# Designing a nanobody against Plethodontid modulating factor

Target, Plethodontid modulating factor from Plethodontinae: MRSTALLIVLVALFSTGEALRCYELDGTIVECEPGNDDICMYFNDGAEEFRRCGMRGECEDIDAIMKTDSTTFQCCSDDLCNA

Starting nanobody, numbered sequentially along the chain: QVQLQESGGGLVQAGGSLRVSCAASGRTLSDLINAWFRQAPGKEREFLAAMLRSGLTFYGDSVRGRFTISRDYAKNSVDLQLDGLRPEDTAVYYCAAGEYVDYYRSAESYDYWGQGTQVTVSS

Here is the predicted structure of the unmutated complex.
Amino acid sequence: MRSTALLIVLVALFSTGEALRCYELDGTIVECEPGNDDICMYFNDGAEEFRRCGMRGECEDIDAIMKTDSTTFQCCSDDLCNA
Amino acid sequence: QVQLQESGGGLVQAGGSLRVSCAASGRTLSDLINAWFRQAPGKEREFLAAMLRSGLTFYGDSVRGRFTISRDYAKNSVDLQLDGLRPEDTAVYYCAAGEYVDYYRSAESYDYWGQGTQVTVSS
């Protein structure tokens, strides 16, 4: 019973890994890869535009350097949050 | 105090490639915000590329897709690979770094500068 229950729990945990999903610029939905799955991002400063999966450190970096009114920047951690 | 030194400039034919490097003493470059600018005679300084501490990169419109910024942690350098070079790319290439950068495209935001390396592209 314990061995069967442990196996079922391990399989369920293995099977139910919830990867964050984010939008890309073209509206495509992507499942974020491990190592790039902390947050969804949108960035537009008139010179660069991107919408993708990302890491929290990238958000912190952008927060530190974005001091213009023309910059739109969003970091969020909910599924499909960067629409 | 941070001292930056560019290297790798030279003469290259149009369509060719060149790699310029920015080595630092005094600080680890990956702890700073890093950028490359260039300036041709009679022109304003032009933003080429930046790399934030996290590794996030940005490029100027005129070089996106042709130039690639990267770090070499073993050499404590930030490099710019210049591909598909054109005579219009002829300029002095400057390495810059800053701890508190207000806007990555603004040269005034960077505290430390190298003396520049000449890149000349012949037709």
């Amino acid at each position: 019973m314990r061995s069967t229950a442990l196996l079922i729990v391990l399989v369920a945990l293995f099977s139910t890994g919830e990867a964050l999903r984010c939008y890309e610029l073209d509206g495509t939905i992507v499942e974020c890869e491990p190592g790039n799955d902390d947050i969804c991002m949108y960035f537009n400063d008139g010179a660069e535009e991107f919408r993708r999966c990302g890491m929290r450190g990238e958000c912190e970096d952008i927060d530190a350097i974005m001091k213009t009114d023309s910059t739109t920047f969003q970091c969020c951690s909910d599924d499909l949050c960067n629409a | 105090q941070v001292q930056l030194q560019e290297s790798g400039g030279g003469l290259v034919q149009a369509g060719g490639s060149l790699r310029v490097s920015c080595a630092a003493s005094g600080r680890t470059l990956s702890d700073l915000i890093n950028a490359w600018f260039r300036q041709a005679p009679g022109k304003e300084r032009e933003f080429l590329a930046a790399m934030l501490r996290s590794g996030l990169t940005f490029y100027g419109d005129s070089v996106r897709g042709r130039f690639t910024i990267s770090r070499d942690y073993a050499k404590n350098s930030v490099d710019l690979q210049l591909d598909g070079l054109r005579p219009e790319d002829t300029a002095v290439y400057y390495c810059a770094a800053g701890e508190y950068v207000d806007y990555y495209r603004s040269a005034e935001s960077y505290d430390y500068w190298g003396q520049g390396t000449q890149v000349t592209v012949s037709s």

All structures and outcomes here are model predictions, untested by experiment.

## 1. S54R + Y59F

Problem: What do the CDR2 changes S54R + Y59F do to the starting design?

Solution: They are predicted to boost binding, and both carry forward. Binder S54 hydrogen-bonds to D61 on the target's acidic helix. Arginine keeps the backbone bond there, shifts its packing from target E58 to G57 and D61, and forms a salt bridge with E60. Binder F59 retains the tyrosine's backbone bond to target E48. Binder G55 and L56 gain bonds to target D61, while R53 and Y103 lose contacts. Charge pairing may help, though the changes are not tested separately.

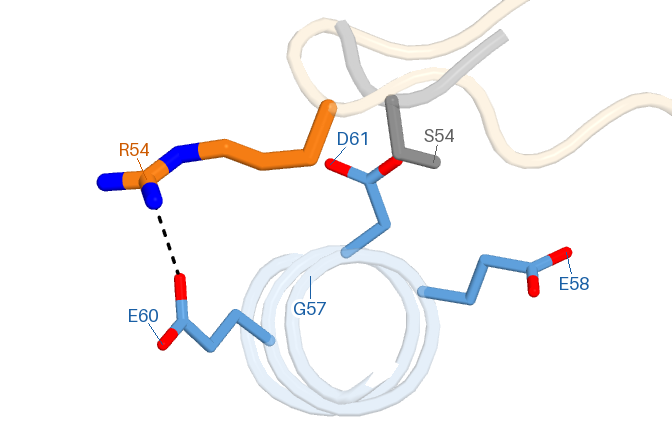
S54R near target G57, E58, E60 and D61, with the old side chain gray, the new one orange and target residues blue. Throughout, dashed lines are the polar contacts of just the one model drawn; the text follows the consensus of the predictions, so the two can differ.

## 2. L32F + V101A

Problem: How does L32F + V101A, enlarging a CDR1 residue and shrinking a CDR3 residue, compare with the best design so far?

Solution: This mutant outperforms it in silico and takes its place. Binder position 32 has no lasting target contact either way. Unlike the valine, A101 rests against target A64, while binder Y103 and F59's CDR2 neighbor R53 gain contacts with target M66 and D61, respectively. Binder Y104 also meets target I65. A smaller side chain may let CDR3 settle closer, but L32F could contribute indirectly.

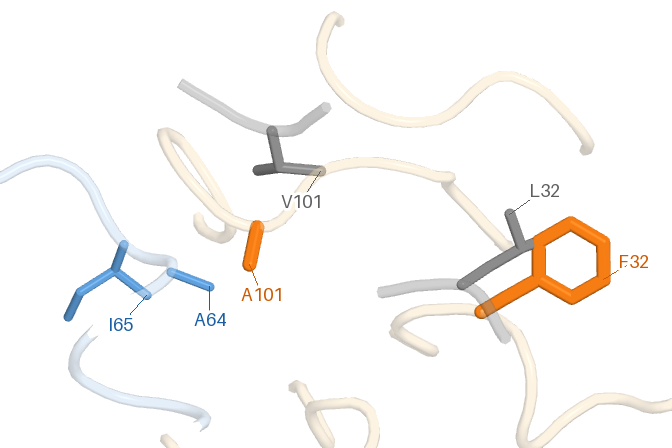
V101A and L32F, with target A64 and I65.

## 3. F59Y + Y103G

Problem: What follows from F59Y + Y103G, which restores a hydroxyl in CDR2 and removes a ring from CDR3?

Solution: The pair is predicted to destabilize the complex and is dropped. Binder position 59 keeps its backbone bond to target E48. Glycine cannot replace Y103's packing against target M66, and binder D102 loses its backbone bond to that methionine, although A101 gains contact with target I65. A looser, more flexible CDR3 is a plausible cause.

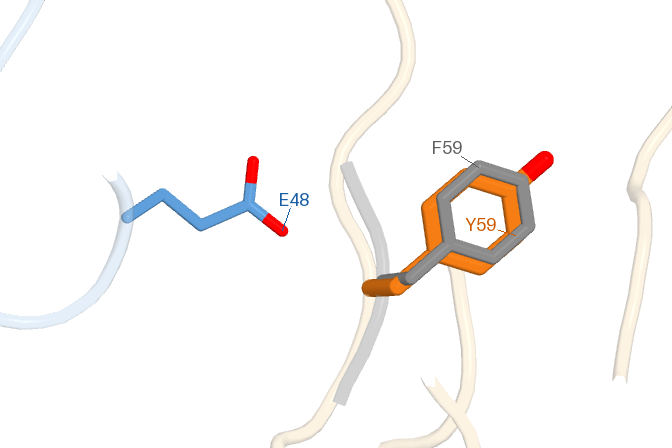
F59Y beside target E48.

## 4. F59Y + E108D

Problem: What if F59Y is paired with E108D, a shorter acid in CDR3?

Solution: Predicted binding is about the same, so the best design so far stands. Binder Y59 still bonds to target E48 through the backbone, and neither acid at 108 touches the target consistently. Binder R53 loses its bond to target D61 at no evident cost. This hints that the preceding loss owes more to Y103G.

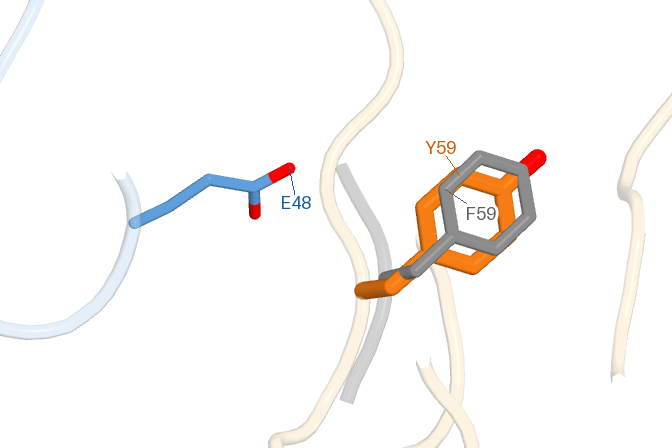
F59Y with target E48.

## 5. R54K + Y104F

Problem: Do the conservative changes R54K + Y104F, in CDR2 and CDR3, matter?

Solution: Together they are predicted to stabilize the complex, and both are kept. Binder K54 preserves the salt bridge to target E60 and the backbone bond to D61. F104 still lies against target I65 but lacks the hydroxyl that bonded to D45, and binder R105 now forms a salt bridge with that aspartate. Removing the hydroxyl may free D45 for a charged partner.

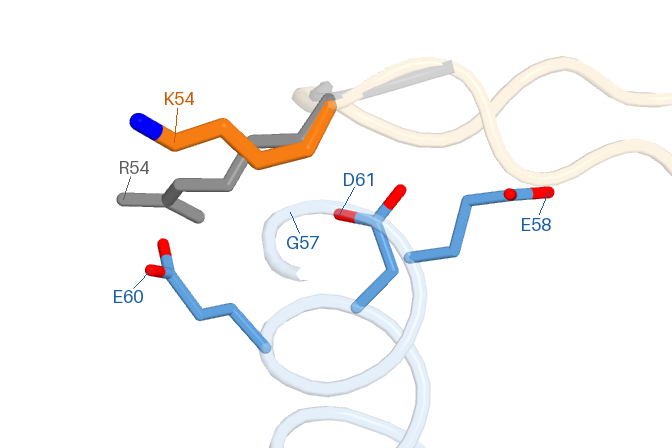
R54K among target G57, E58, E60 and D61.

## 6. L56Q + F58K

Problem: How does L56Q + F58K fare, with polar side chains replacing hydrophobic ones in CDR2?

Solution: It underperforms badly in silico and is discarded. Binder L56 had nestled between target F50, on a strand, and helix residues E58, D61 and I62, while binder F58 lay against target F43 and E48. The mutant cannot be placed reliably, so its contacts are unknown. Polar groups probably suit this oily patch poorly.

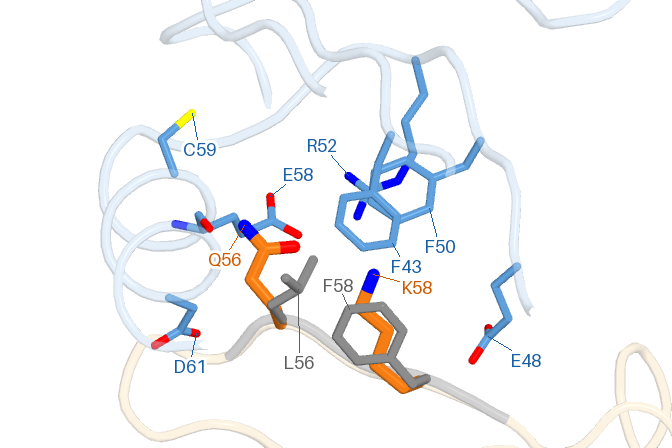
L56Q and F58K laid onto the earlier design's pose, near target F43, E48, F50, R52, E58 and D61.

## 7. L56H + F59Y

Problem: What does L56H + F59Y do to the same loop?

Solution: It is predicted to diminish binding sharply, and neither change is kept. Binder H56 touches target F50 and I62 and hydrogen-bonds to R52, but gives up leucine's contacts with target E58 and D61. Binder Y59 keeps its backbone bond. Although binder K54 and F58 gain some packing, K54 loses its salt bridge to target E60, G55 its bond to D61 and A101 its contact with A64. The polar ring seems to disturb the fit along the helix.

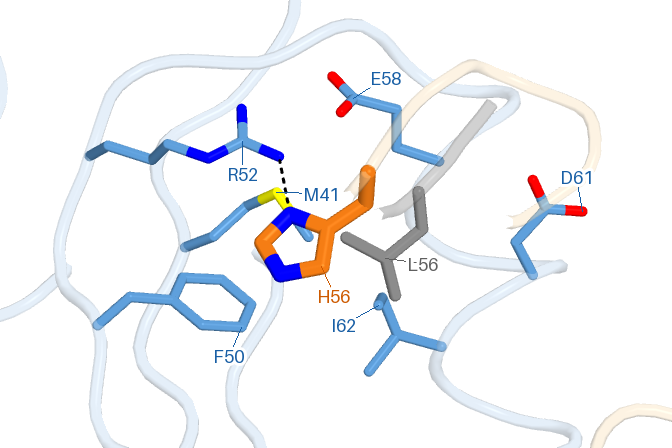
L56H among target M41, F50, R52, E58, D61 and I62.

## 8. F59Y + F104Y

Problem: What happens when F59Y + F104Y restores both original tyrosines?

Solution: The mutant underperforms in silico and is set aside. Binder Y59 bonds to target E48 as before, and D102 gains packing against target M66. Binder Y104 stays against target I65 and regains its hydrogen bond to D45, while R105's salt bridge to D45 disappears. This mirrors mutant 5, supporting the idea that the hydroxyl competes with the arginine.

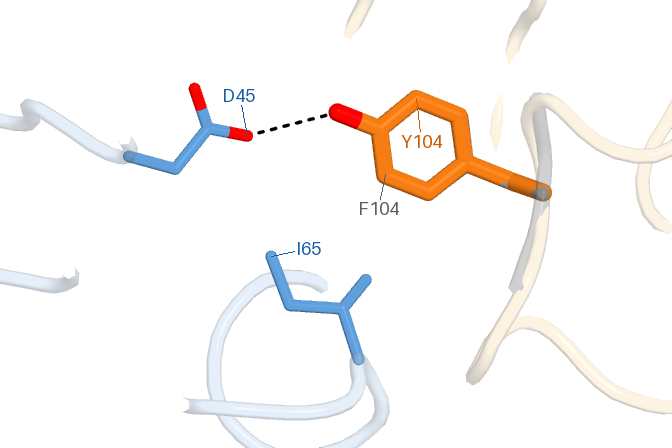
F104Y beside target D45 and I65.

## 9. Y103I + R105H

Problem: How does CDR3 respond to Y103I + R105H?

Solution: These changes are predicted to diminish binding and are not retained. Binder I103 still packs against target M66. Histidine, shorter than arginine and mostly neutral, loses the salt bridges to target loop residues D45 and E48, and binder L56 also leaves target F50. The lost charge pairing is a likely explanation, though Y103I may share the cost.

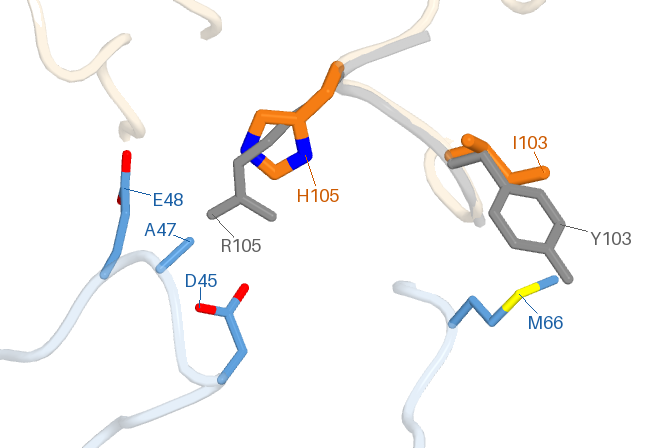
R105H and Y103I, with target D45, A47, E48 and M66.

## 10. L56N + D102M

Problem: What comes of L56N + D102M, an amide in CDR2 and a methionine in CDR3?

Solution: The pair is predicted to destabilize the complex severely and is dropped. The nanobody docks differently. Binder N56 leaves leucine's site to touch target F43 and I65 and hydrogen-bond to D45. M102 trades the backbone bond to target M66 for one to R52, packing against F50 and R52. These contacts apparently make a poor substitute for the earlier arrangement.

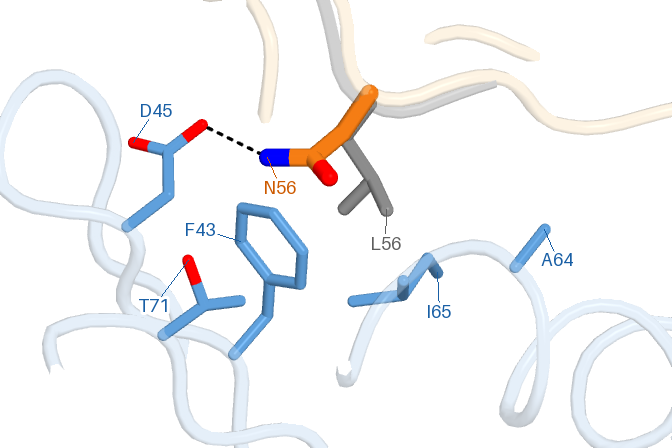
L56N, with the old binder laid onto the new pose, near target F43, D45, A64, I65 and T71.

## 11. F58Y + F104V

Problem: What is the effect of F58Y + F104V, which alters a contacting ring in both CDR2 and CDR3?

Solution: Binding is predicted to diminish greatly, so the best design so far stays. Where binder F58 packed against target F43 and E48, tyrosine only grazes them and I65. V104 loses the phenylalanine's contact with target I65, presumably for lack of reach. Binder A101 and framework R64 also lose packing, while D102 gains some. Either change could account for the drop.

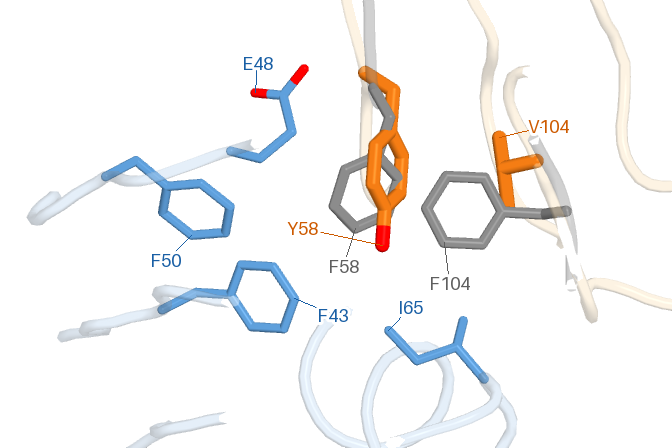
F58Y and F104V, with target F43, E48, F50 and I65.

## 12. R53N + D102S

Problem: What does R53N + D102S do by removing a charge from both CDR2 and CDR3?

Solution: The mutant performs about equally in silico and is not adopted. Binder N53 keeps the backbone bond to target D61, and S102 keeps the one to target M66. Main-chain bonds need no particular side chain, which probably explains the tolerance.

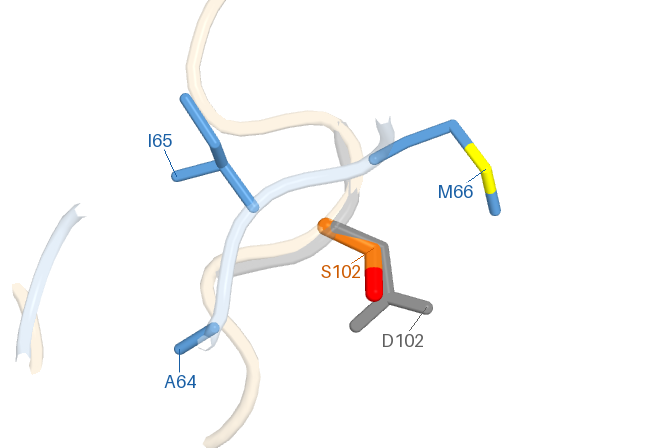
D102S near target A64, I65 and M66.

## 13. L56I + D102L

Problem: How does L56I + D102L compare, with branched hydrocarbons at both positions?

Solution: The predicted stability of the complex hardly moves, and the best design so far remains. Binder I56 loses target F50 but holds on to E58, D61 and I62, including the backbone bond to D61. L102 keeps its backbone bond to target M66 and adds packing there. Isoleucine seems close enough to leucine in size and character to fit.

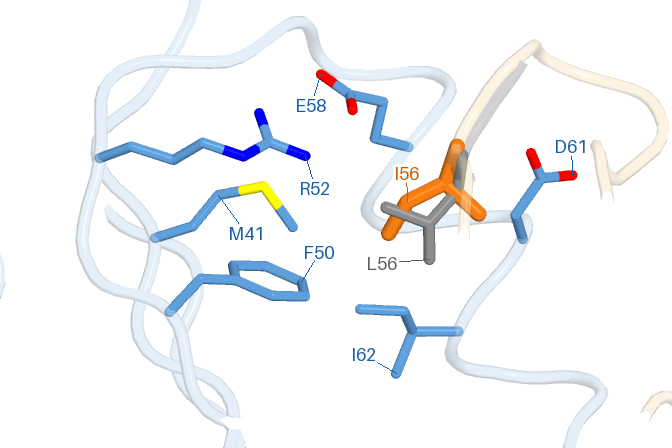
L56I among target M41, F50, R52, E58, D61 and I62.

## 14. L56F + Y103S

Problem: What about L56F + Y103S, which adds a ring to CDR2 and takes one from CDR3?

Solution: This mutant underperforms by a wide margin in silico and is abandoned. No dependable pose emerges. Phenylalanine may be too bulky for binder L56's place between target F50 and I62, and serine offers little to replace Y103's packing against target M66. The two effects cannot be separated.

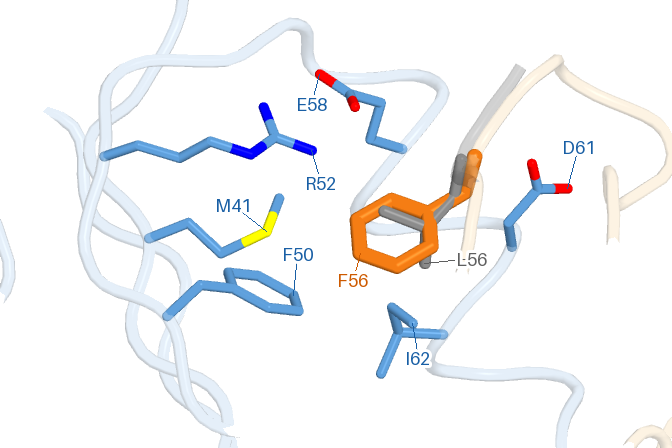
L56F with target M41, F50, R52, E58, D61 and I62.

## 15. R53K + K54R

Problem: Does swapping neighboring CDR2 bases through R53K + K54R make a difference?

Solution: Predicted binding is essentially unchanged, and the swap is not kept. Binder positions 53 and 54 both retain their backbone bonds to target D61, and R54 pairs with target E60 as lysine does. Either long, positive side chain appears to serve.

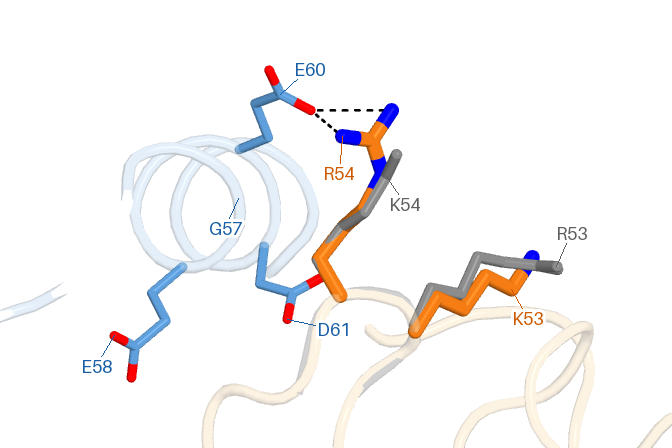
K54R and R53K, with target G57, E58, E60 and D61.

## 16. L52Q + Y103F

Problem: What results from L52Q in CDR2 together with Y103F in CDR3?

Solution: The pair is predicted to destabilize the complex markedly and is not carried forward. Binder L52 had packed against target D61, and Y103 against M66, but the mutant's placement is too uncertain to show new contacts. Glutamine may unsettle CDR2's fit, although a role for the lost hydroxyl cannot be excluded.

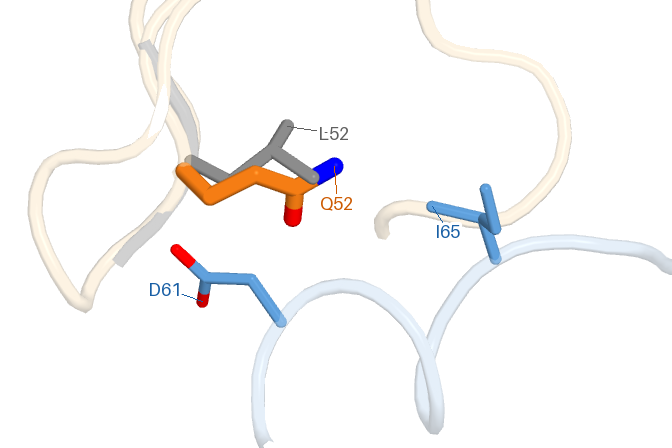
L52Q laid onto the earlier design's pose, near target D61 and I65.

## What the predictions favor

The best design overall is mutant 5, carrying L32F + S54K + Y59F + V101A + Y104F. It far outperforms the start in silico, with a confidently modelled interface.

Its sequence: QVQLQESGGGLVQAGGSLRVSCAASGRTLSDFINAWFRQAPGKEREFLAAMLRKGLTFFGDSVRGRFTISRDYAKNSVDLQLDGLRPEDTAVYYCAAGEYADYFRSAESYDYWGQGTQVTVSS

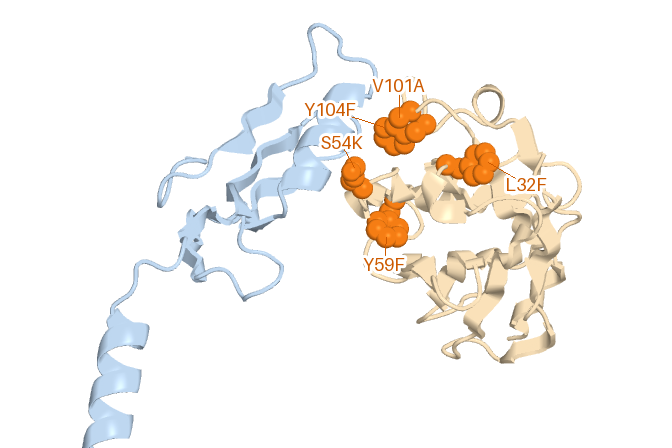
The final complex, with the target pale blue, the binder pale orange and side chains that differ from the start as orange spheres.

The predictions favor a binder that covers the target's hydrophobic patch and pairs with the acids around it. In CDR2, that means leucine or isoleucine at 56 against target I62, phenylalanine at 58 against target F43, and leucine retained at 52. Lysine or arginine at binder 54 reaches target E60, while the backbone from 53 to 56 bonds to target D61.

In CDR3, the favored residues are a small alanine at 101 against target A64, a sizeable side chain such as tyrosine at 103 against M66, and phenylalanine at 104 against I65. Binder R105 pairs with target D45 and E48, and framework R64 also pairs with E48. Binder positions 53, 59 and 102 act mainly through the backbone and appear more tolerant.

Since every mutant combines changes, the cautions for single positions are inferences. The predictions argue against polar or aromatic residues at binder 56, polar groups at 52 or 58, very small residues at 103, tyrosine or valine at 104, and losing the positive charge at 105.